The target was a TIGR01244 family phosphatase from Phyllobacteriaceae, possibly a single domain of the protein, and the binder was a nanobody (VHH).

Target sequence: MDIKYIAADVAVCGQISQADIAALRAQGFKSLICNRPDGESADQVDAEDIRSVAVAAGLEFRFIPVSPATGITPDNLQNTIDALEELPRPIFAYCRSGARSANLYQAAVMRGARP

Starting nanobody: QVQLVESGGGPVEAGGSLRLSCAASGRTLNDYGLAWFRQAPGKEREFLSVLLWLLGFTSIADSVKGRFTMSRDPAKITVYLQMNGLKPEDTAVYYCAAVEVANFWLAEEGKGYYDWGQGTQVTVSS

Here is the predicted structure of the unmutated complex.
């Protein structure tokens, strides 16, 4: 995993697998956000399979997909604002590369979300 | 419009390193990402990396991951491409480009770019 902090307690990353959850917990992350819609590549682990392992490990989980076709929408923006207010920190967000996760975070903070 | 000026290209021996610079001006960059592309003779333009200016987040193409890194200097309003372990196959014109934040996730697909620099030549000898 190539984890990149975009704020003191918010990090982004590319696609992860179930095997990565133990490492994320060990690094002190309390919450995961999946920003990647299912089915973008054949080797992608579905969001539900990540959620299942994350929750079993004691992490909070949100699925807030950003489709390349539709981008940032009122719904995924509002859900991200809510997640940044509600989720225990530190927060780890992922998509294919981390780019959508970083962009959605920036858009949410610009709309007044908690950094 | 974002104005972009690349520099730092030139000849280099295989296995060597170069650092490219792209100085930006003309607009506040908070709503932009900056990217590096290259184009080898007879080939299509290839995405290398993109940086989201405000947050400093970077993404880099798998083909150059581990050898190339992208960074910025906010004081100089400049992004860099550090290229290590250069191979003859890296010989190309390297371009800097700007993309709006609204299109940032398209950057890795080579889409959404609207302002381009003139490019800088990198030539890697064997």
């Amino acid at each position: 995993m190539d984890i990149k902090y975009i704020a003191a307690d918010v990090a982004v990353c590319g696609q992860i697998s179930q095997a990565d959850i133990a490492a994320l917990r060990a690094q002190g992350f309390k919450s995961l956000i999946c920003n990647r819609p299912d089915g973008e590549s054949a080797d992608q682990v579905d969001a539900e399979d990540i959620r299942s392992v994350a929750v079993a490990a004691g992490l909070e989980f949100r699925f807030i997909p950003v489709s390349p076709a539709t981008g940032i929408t009122p719904d995924n923006l509002q859900n991200t604002i809510d997640a940044l207010e509600e989720l225990p920190r530190p927060i780890f967000a992922y998509c294919r590369s981390g780019a959508r996760s970083a962009n959605l975070y920036q858009a949410a903070v610009m709309r007044g979300a908690r950094p | 419009q974002v104005q972009l000026v690349e520099s730092g290209g030139g000849p280099v021996e295989a296995g060597g390193s170069l650092r490219l610079s792209c100085a930006a001006s003309g607009r506040t960059l908070n709503d932009y990402g900056l990217a590096w592309f290259r184009q080898a003779p007879g080939k299509e333009r290839e995405f290398l990396s993109v940086l989201l200016w405000l947050l400093g987040f970077t993404s880099i193409a798998d083909s150059v991951k581990g050898r190339f890194t992208m960074s910025r200097d906010p004081a100089k309003i400049t992004v860099y491409l550090q290229m290590n372990g250069l191979k003859p196959e890296d010989t190309a014109v390297y371009y800097c480009a700007a993309v709006e934040v609204a299109n940032f996730w398209l950057a890795e697909e080579g889409k959404g770019y609207y302002d381009w620099g003139q490019g800088t030549q990198v030539t890697v000898s064997s």

The site combined a helical stretch (A99 to R111), strand residues K4, I6 and V12, and loops around P68 to I72 and R96 to G98. Initially, the binder's CDR2 lay against the strands and helix, while CDR3 reached the helix and loops. Numbering is sequential along each chain and follows no antibody scheme.

All structures and binding effects are computed predictions and may be mistaken. Each round was compared with the parent, the best design up to that point.

## Round 1: positions 101, 104 and 106

The CDR3 substitutions V101->D, F104->E and L106->Y together ranked far lower than the parent, and the variant could not be placed reliably on the target. Binder V101 had made a backbone hydrogen bond to target N103, F104 had rested on target A99 and N103, and L106 had grazed target P68. Putting carboxylates against uncharged surface may have been costly, although the individual effects were not separated.

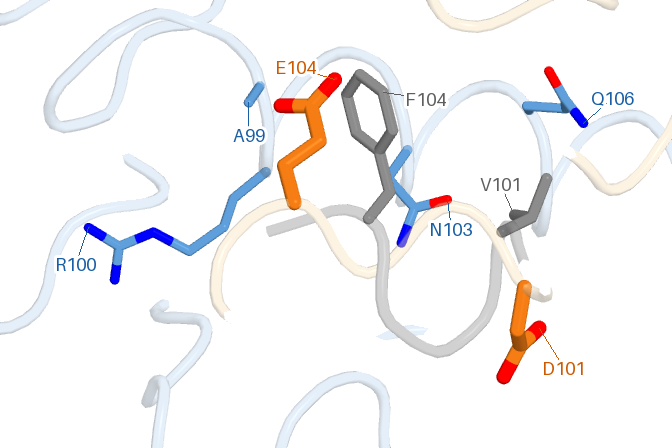
F104->E and V101->D laid onto the parent's pose near target A99, R100, N103 and Q106, with old side chains gray, new ones orange and target residues blue. Only one of the repeated predictions is pictured each time, with dashes for its possible hydrogen bonds; only those that persist from model to model count as bonds in the text.

## Round 2: position 55

L55->R, in CDR2, ranked far lower and gave no dependable binding pose. The leucine had nestled against target I6, Y105 and Q106. This largely nonpolar patch probably accommodated a long, charged side chain poorly.

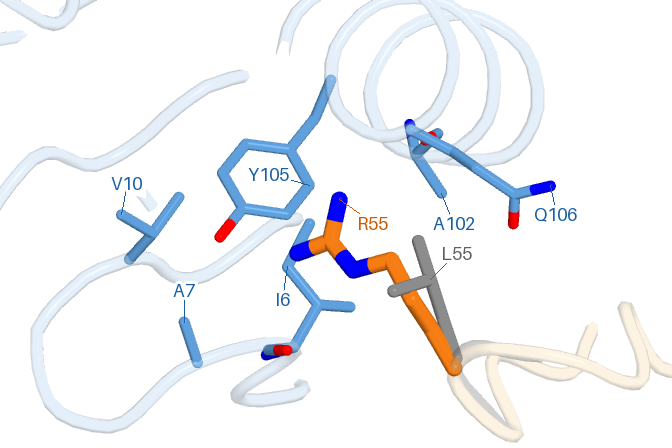
L55->R laid onto the parent's pose near target I6, A102, Y105 and Q106.

## Round 3: positions 55, 59 and 105

Combining L55->Q and S59->I in CDR2 with W105->L in CDR3 produced a far lower rank, with the binding mode unresolved. Binder S59 had only brushed the target. W105, however, had hydrogen-bonded to the backbone of target P68 and lain against P68, G71, I72, R100 and N103. Leucine lacks both the broad ring and its hydrogen-bond donor, and glutamine made position 55 polar, so either could have contributed.

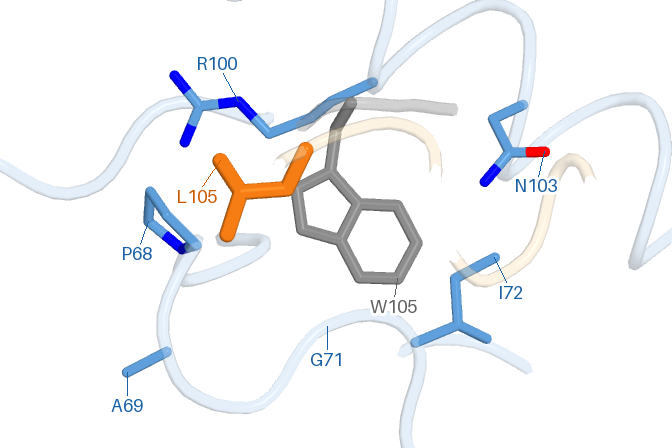
W105->L laid onto the parent's pose near target P68, G71, I72, R100 and N103.

## Round 4: positions 54, 55 and 104

The variant carrying L54->F, L55->I and F104->W ranked far lower. Its placement was uncertain, leaving only the parent's contacts as a guide, including that of binder L54 with target Q106. All the replacements were hydrophobic, which suggested that larger rings or altered branching fitted poorly.

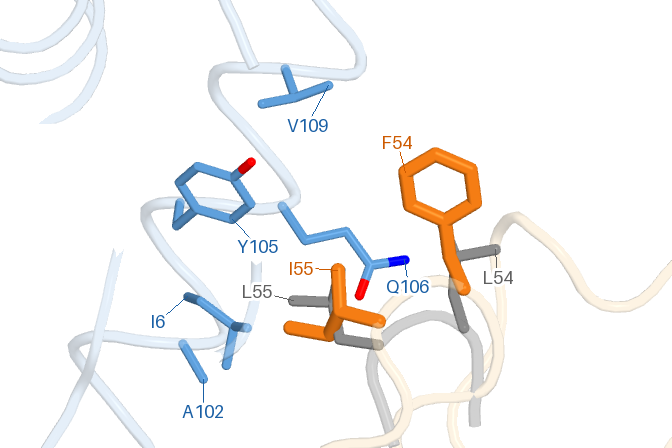
L55->I and L54->F beside target I6, A102, Y105 and Q106.

## Round 5: positions 33, 54 and 55

G33->A in CDR1, with L54->R and L55->T, also ranked far lower, and no credible complex emerged. Binder G33 had made no consistent target contact. Threonine is shorter and more polar than leucine and may have left the patch at target I6 and Y105 underfilled, but it was not tested alone.

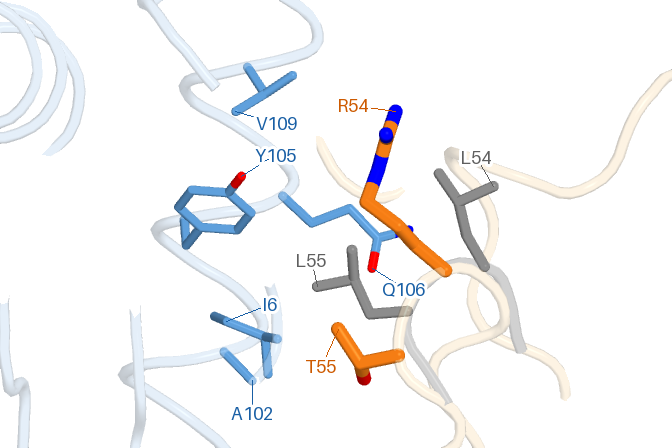
L55->T and L54->R beside target I6, A102, Y105 and Q106.

## Round 6: position 108

On its own, E108->Y in CDR3 ranked far lower, without a trustworthy pose. The glutamate had formed a salt bridge with target R96 and a hydrogen bond with S97. Tyrosine removed the negative charge and added bulk, both plausibly unsuited to this polar, basic loop.

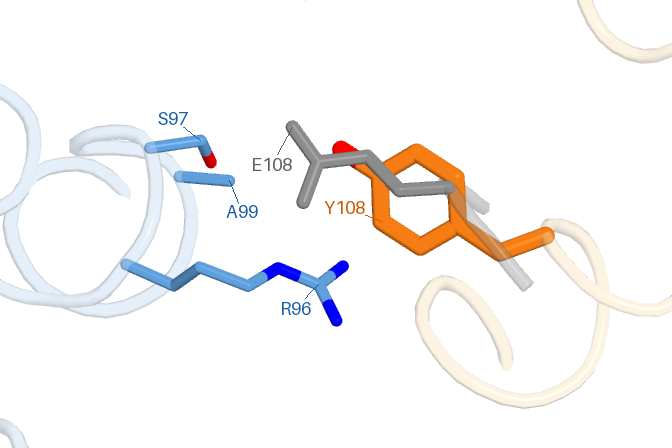
E108->Y laid onto the parent's pose near target R96, S97 and A99.

## Round 7: position 58

T58->R, in CDR2, ranked lower, and the pose was again uncertain. The threonine had hydrogen-bonded to target K4 through both backbone and side chain. Arginine would replace its hydroxyl with a positive charge near the lysine, a likely source of repulsion.

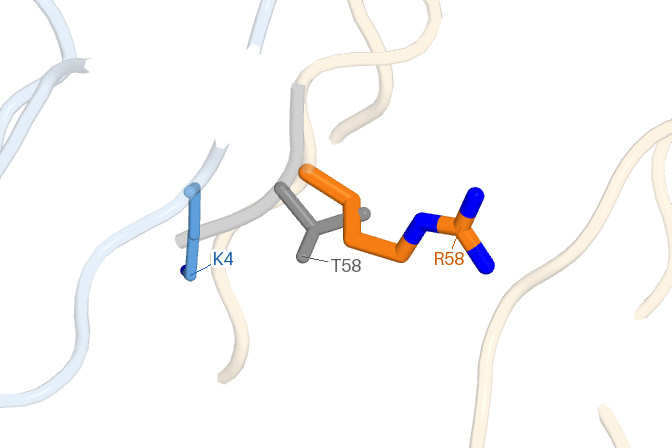
T58->R beside target K4.

## Round 8: positions 54, 102 and 113

L54->R, A102->L and Y113->K together ranked far higher, and this variant became the parent. In CDR3, L102 reached target I72, where alanine had made no lasting contact. Binder R54 still lay against target Q106, and position 113 remained without a stable contact.

Nearby, binder V101 gained packing on target M110, and binder N103 settled against target I72 and hydrogen-bonded to its backbone, while binder W105 left G71. Added nonpolar contact around CDR3 was a plausible explanation, although no substitution was isolated.

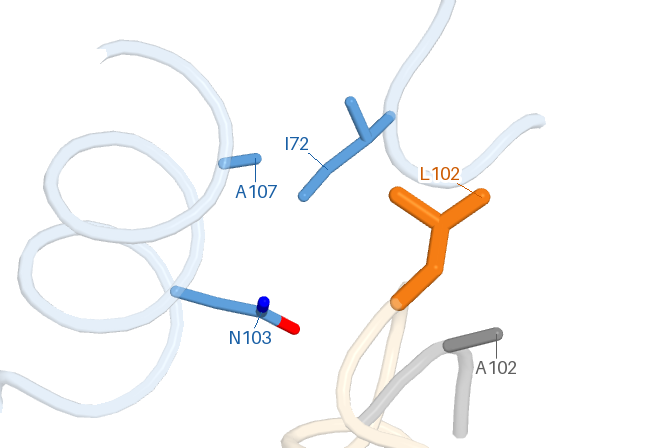
A102->L beside target I72, N103 and A107.

## Round 9: positions 106 and 108

The pair L106->Q and E108->N ranked lower than the new parent. Binder Q106 only skimmed target P68, A69 and T70, and the neutral N108 lost the links to target R96 and S97. Binder L102 also shifted from target I72 to A107. As in round 6, the result was consistent with a preference for negative charge at binder position 108.

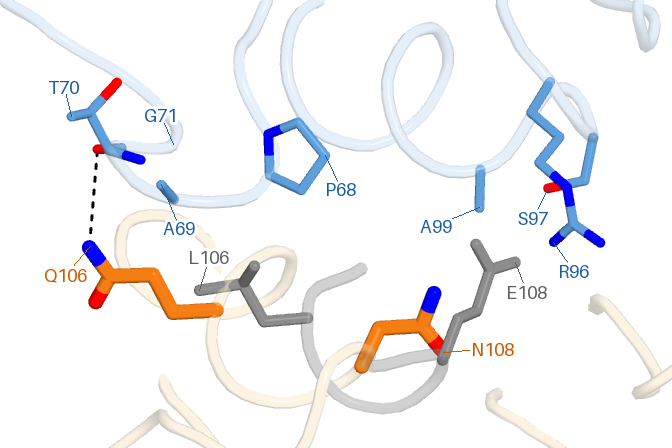
L106->Q and E108->N beside target P68, A69, T70, R96 and S97.

## Round 10: positions 52, 57 and 109

With L52->Y, F57->W and E109->Y, the design ranked far lower and had no reliable placement. In CDR2, L52 had contacted target A102 and Q106, and F57 had fitted among target K4, I6, V12, G98, A99 and A102. Binder E109 had been only marginally in contact with R96. Larger rings may have crowded the closely packed CDR2 surface.

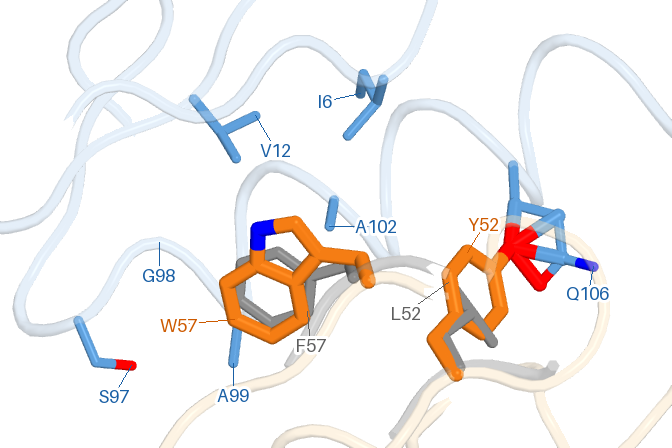
F57->W and L52->Y beside target I6, V12, G98, A99, A102 and Q106.

## Round 11: positions 101 and 103

A lower rank followed V101->H and N103->F. Binder H101 kept the backbone bond to target N103 and the packing on M110, and added a hydrogen bond to target Q106. Binder F103, however, lost the asparagine's contacts with target G71 and I72, including the hydrogen bond to the I72 backbone. Losing hold of that loop may have outweighed the gains.

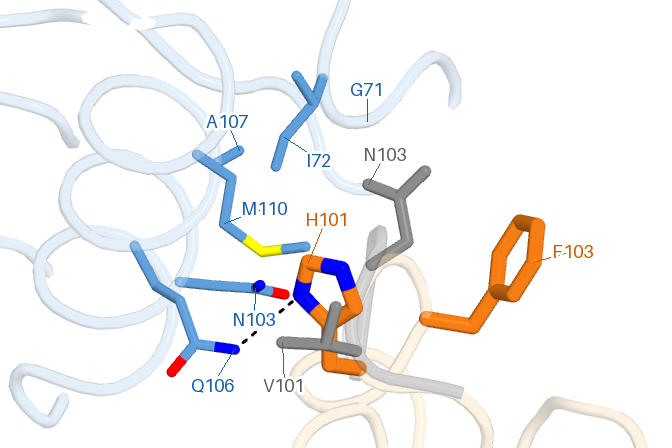
V101->H and N103->F beside target G71, I72, N103, Q106 and M110.

## Round 12: positions 102 and 111

L102->F with K111->H ranked lower. Binder F102 lay on target A107, M110 and R111 instead of I72, and binder N103 also lost its hold on I72. Binder position 111 touched target P68 only lightly with either side chain. The larger ring may have pulled CDR3 away from the loop, though the histidine's effect could not be excluded.

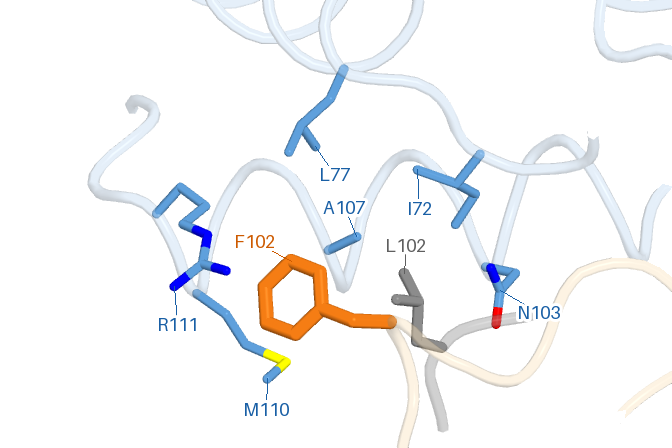
L102->F beside target I72, A107, M110 and R111.

## Round 13: positions 54, 59 and 103

R54->G, S59->P and N103->G ranked far lower, leaving no convincing pose. The glycines removed side chains that had met target Q106 and the G71 to I72 loop, and proline removed a serine that now hydrogen-bonded to target S97. Glycine and proline also alter backbone flexibility, so the binder's loops may have changed shape.

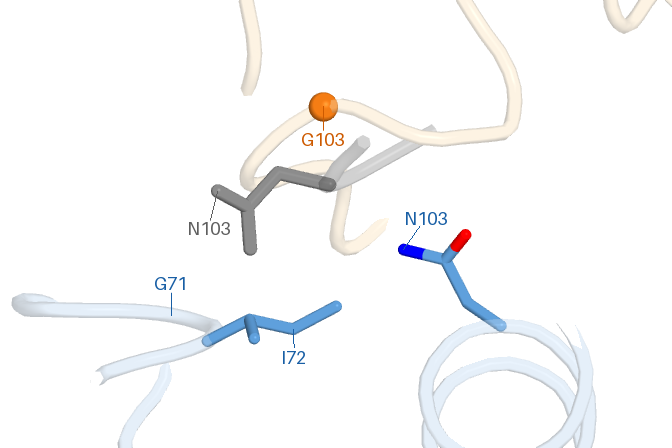
Binder N103->G beside target G71, I72 and N103.

## Round 14: position 54

R54->K ranked higher and was carried forward. Lysine lay against target Q106 just as arginine had, with the same charge on a slimmer side chain. The contacts did not explain the improvement.

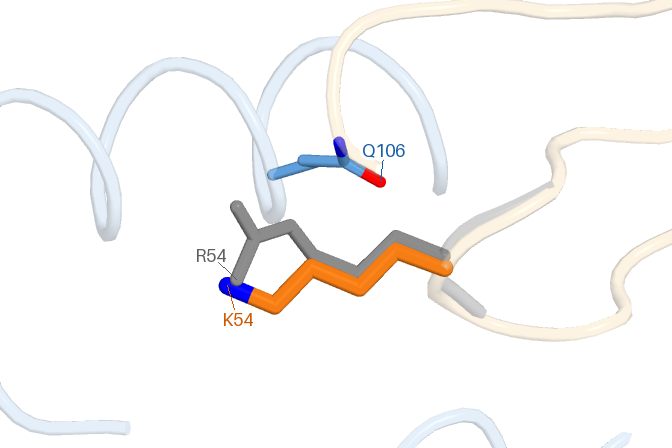
R54->K beside target Q106.

## Round 15: position 104

The single substitution F104->L ranked higher and gave the next parent. Leucine retained the packing and backbone hydrogen bond with target N103, suggesting that a ring was unnecessary there.

Elsewhere, binder D31 reached target M110, F57 packed on I6, and framework residue D62 formed a salt bridge with R96. Binder L52 and K54 loosened from target Q106, and V101 lost its backbone bond to target N103. The smaller side chain may have let the nanobody settle more favorably overall.

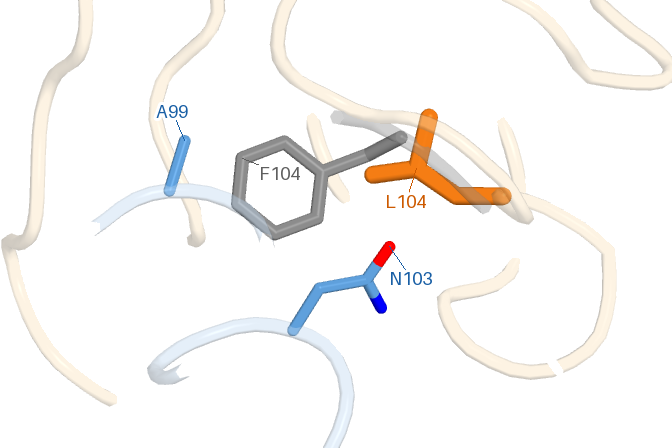
F104->L beside target A99 and N103.

## Round 16: positions 33 and 54

G33->A and K54->L ranked higher, and both were retained. The restored leucine packed on target Q106, which lysine had by then only grazed, while binder E108 lost its hydrogen bond to S97. Binder A33 made no persistent target contact but may have stiffened CDR1. Their contributions were not separated.

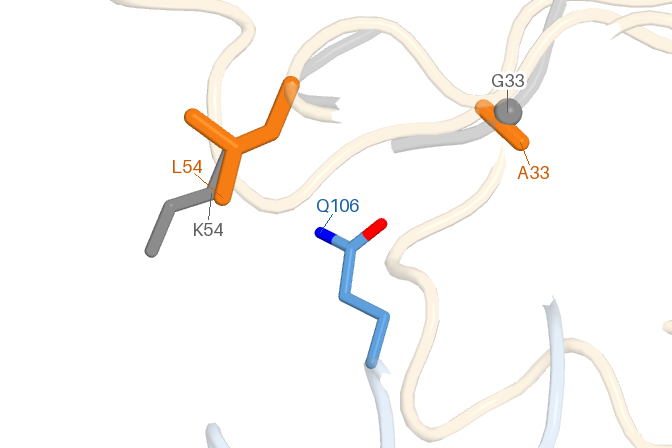
K54->L and G33->A, with target Q106.

## Round 17: position 101

V101->L ranked far lower. Valine had fitted against target Q106, A107 and M110. Leucine kept Q106 and A107 but exchanged M110 for packing and a backbone bond with target N103. Binder L102 lost its contacts with target A107 and M110, and the salt bridge from binder D62 to R96 disappeared. The longer side chain apparently displaced its neighbor from the helix.

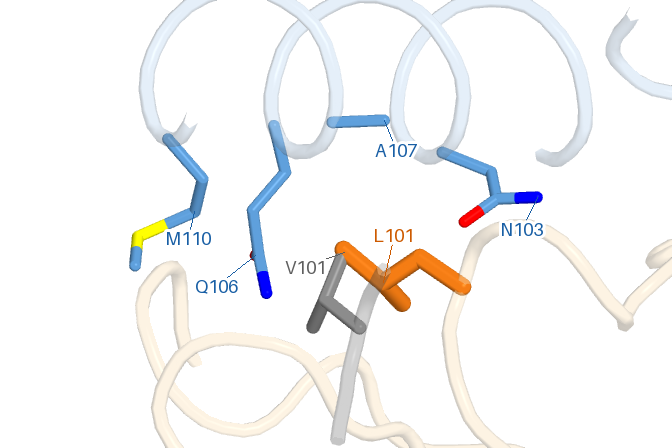
V101->L beside target N103, Q106, A107 and M110.

## Round 18: positions 55 and 104

Together, L55->T and L104->F ranked far lower, with no well-defined complex. Binder L55 had covered target I6, A102, Y105 and Q106, and L104 had rested on target N103. Phenylalanine at 104 had supported a pose in earlier parents, so threonine was the likelier main cause, consistent with round 5.

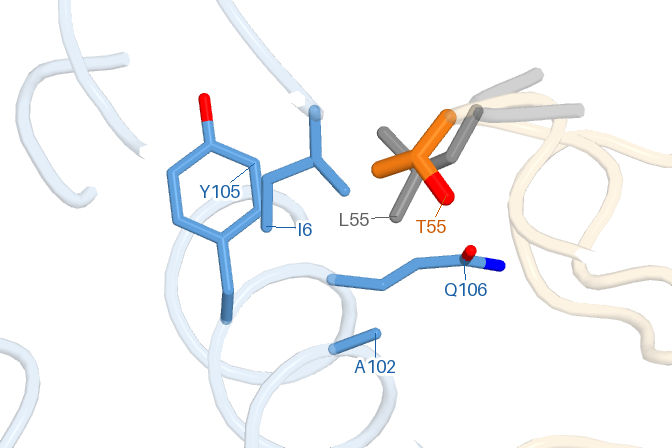
L55->T beside target I6, A102, Y105 and Q106.

## Final design

The round 16 variant was the best overall, ranking far higher than the start with a confidently predicted interface. It carried G33->A, A102->L, F104->L and Y113->K, with position 54 returned to leucine.

Final nanobody: QVQLVESGGGPVEAGGSLRLSCAASGRTLNDYALAWFRQAPGKEREFLSVLLWLLGFTSIADSVKGRFTMSRDPAKITVYLQMNGLKPEDTAVYYCAAVEVLNLWLAEEGKGKYDWGQGTQVTVSS

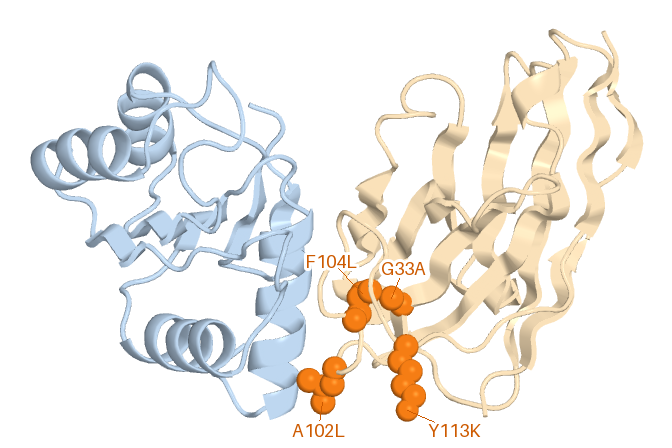
The final complex, with the target pale blue, the binder pale orange and side chains differing from the start as orange spheres.

## What the predictions favored

In CDR2, the predictions favored hydrophobic side chains of closely matched size: L55 against target I6, A102, Y105 and Q106, and F57 between the strands and the start of the helix, supported by L52 and L54. Every variant that replaced L55 ranked far lower, whereas position 54 also tolerated arginine and lysine.

In CDR3, they favored aliphatic residues along the helix: a compact V101 and L102 over target A107 and M110, and L104 on target N103. The target's P68 to I72 loop was finally held by the backbone of binder W105 and by packing from L106. Acidic residues suited the basic edge, with binder E108 pairing with target R96 and R100, and D62 with R96.

The predictions argued against charge at binder position 55, arginine at 58 beside target K4, loss of the acid at 108, and extra bulk at 101 or 104. Larger rings at 52, 57 and 102, and replacement of binder N103 or W105, also fared poorly, but were tested only alongside other substitutions.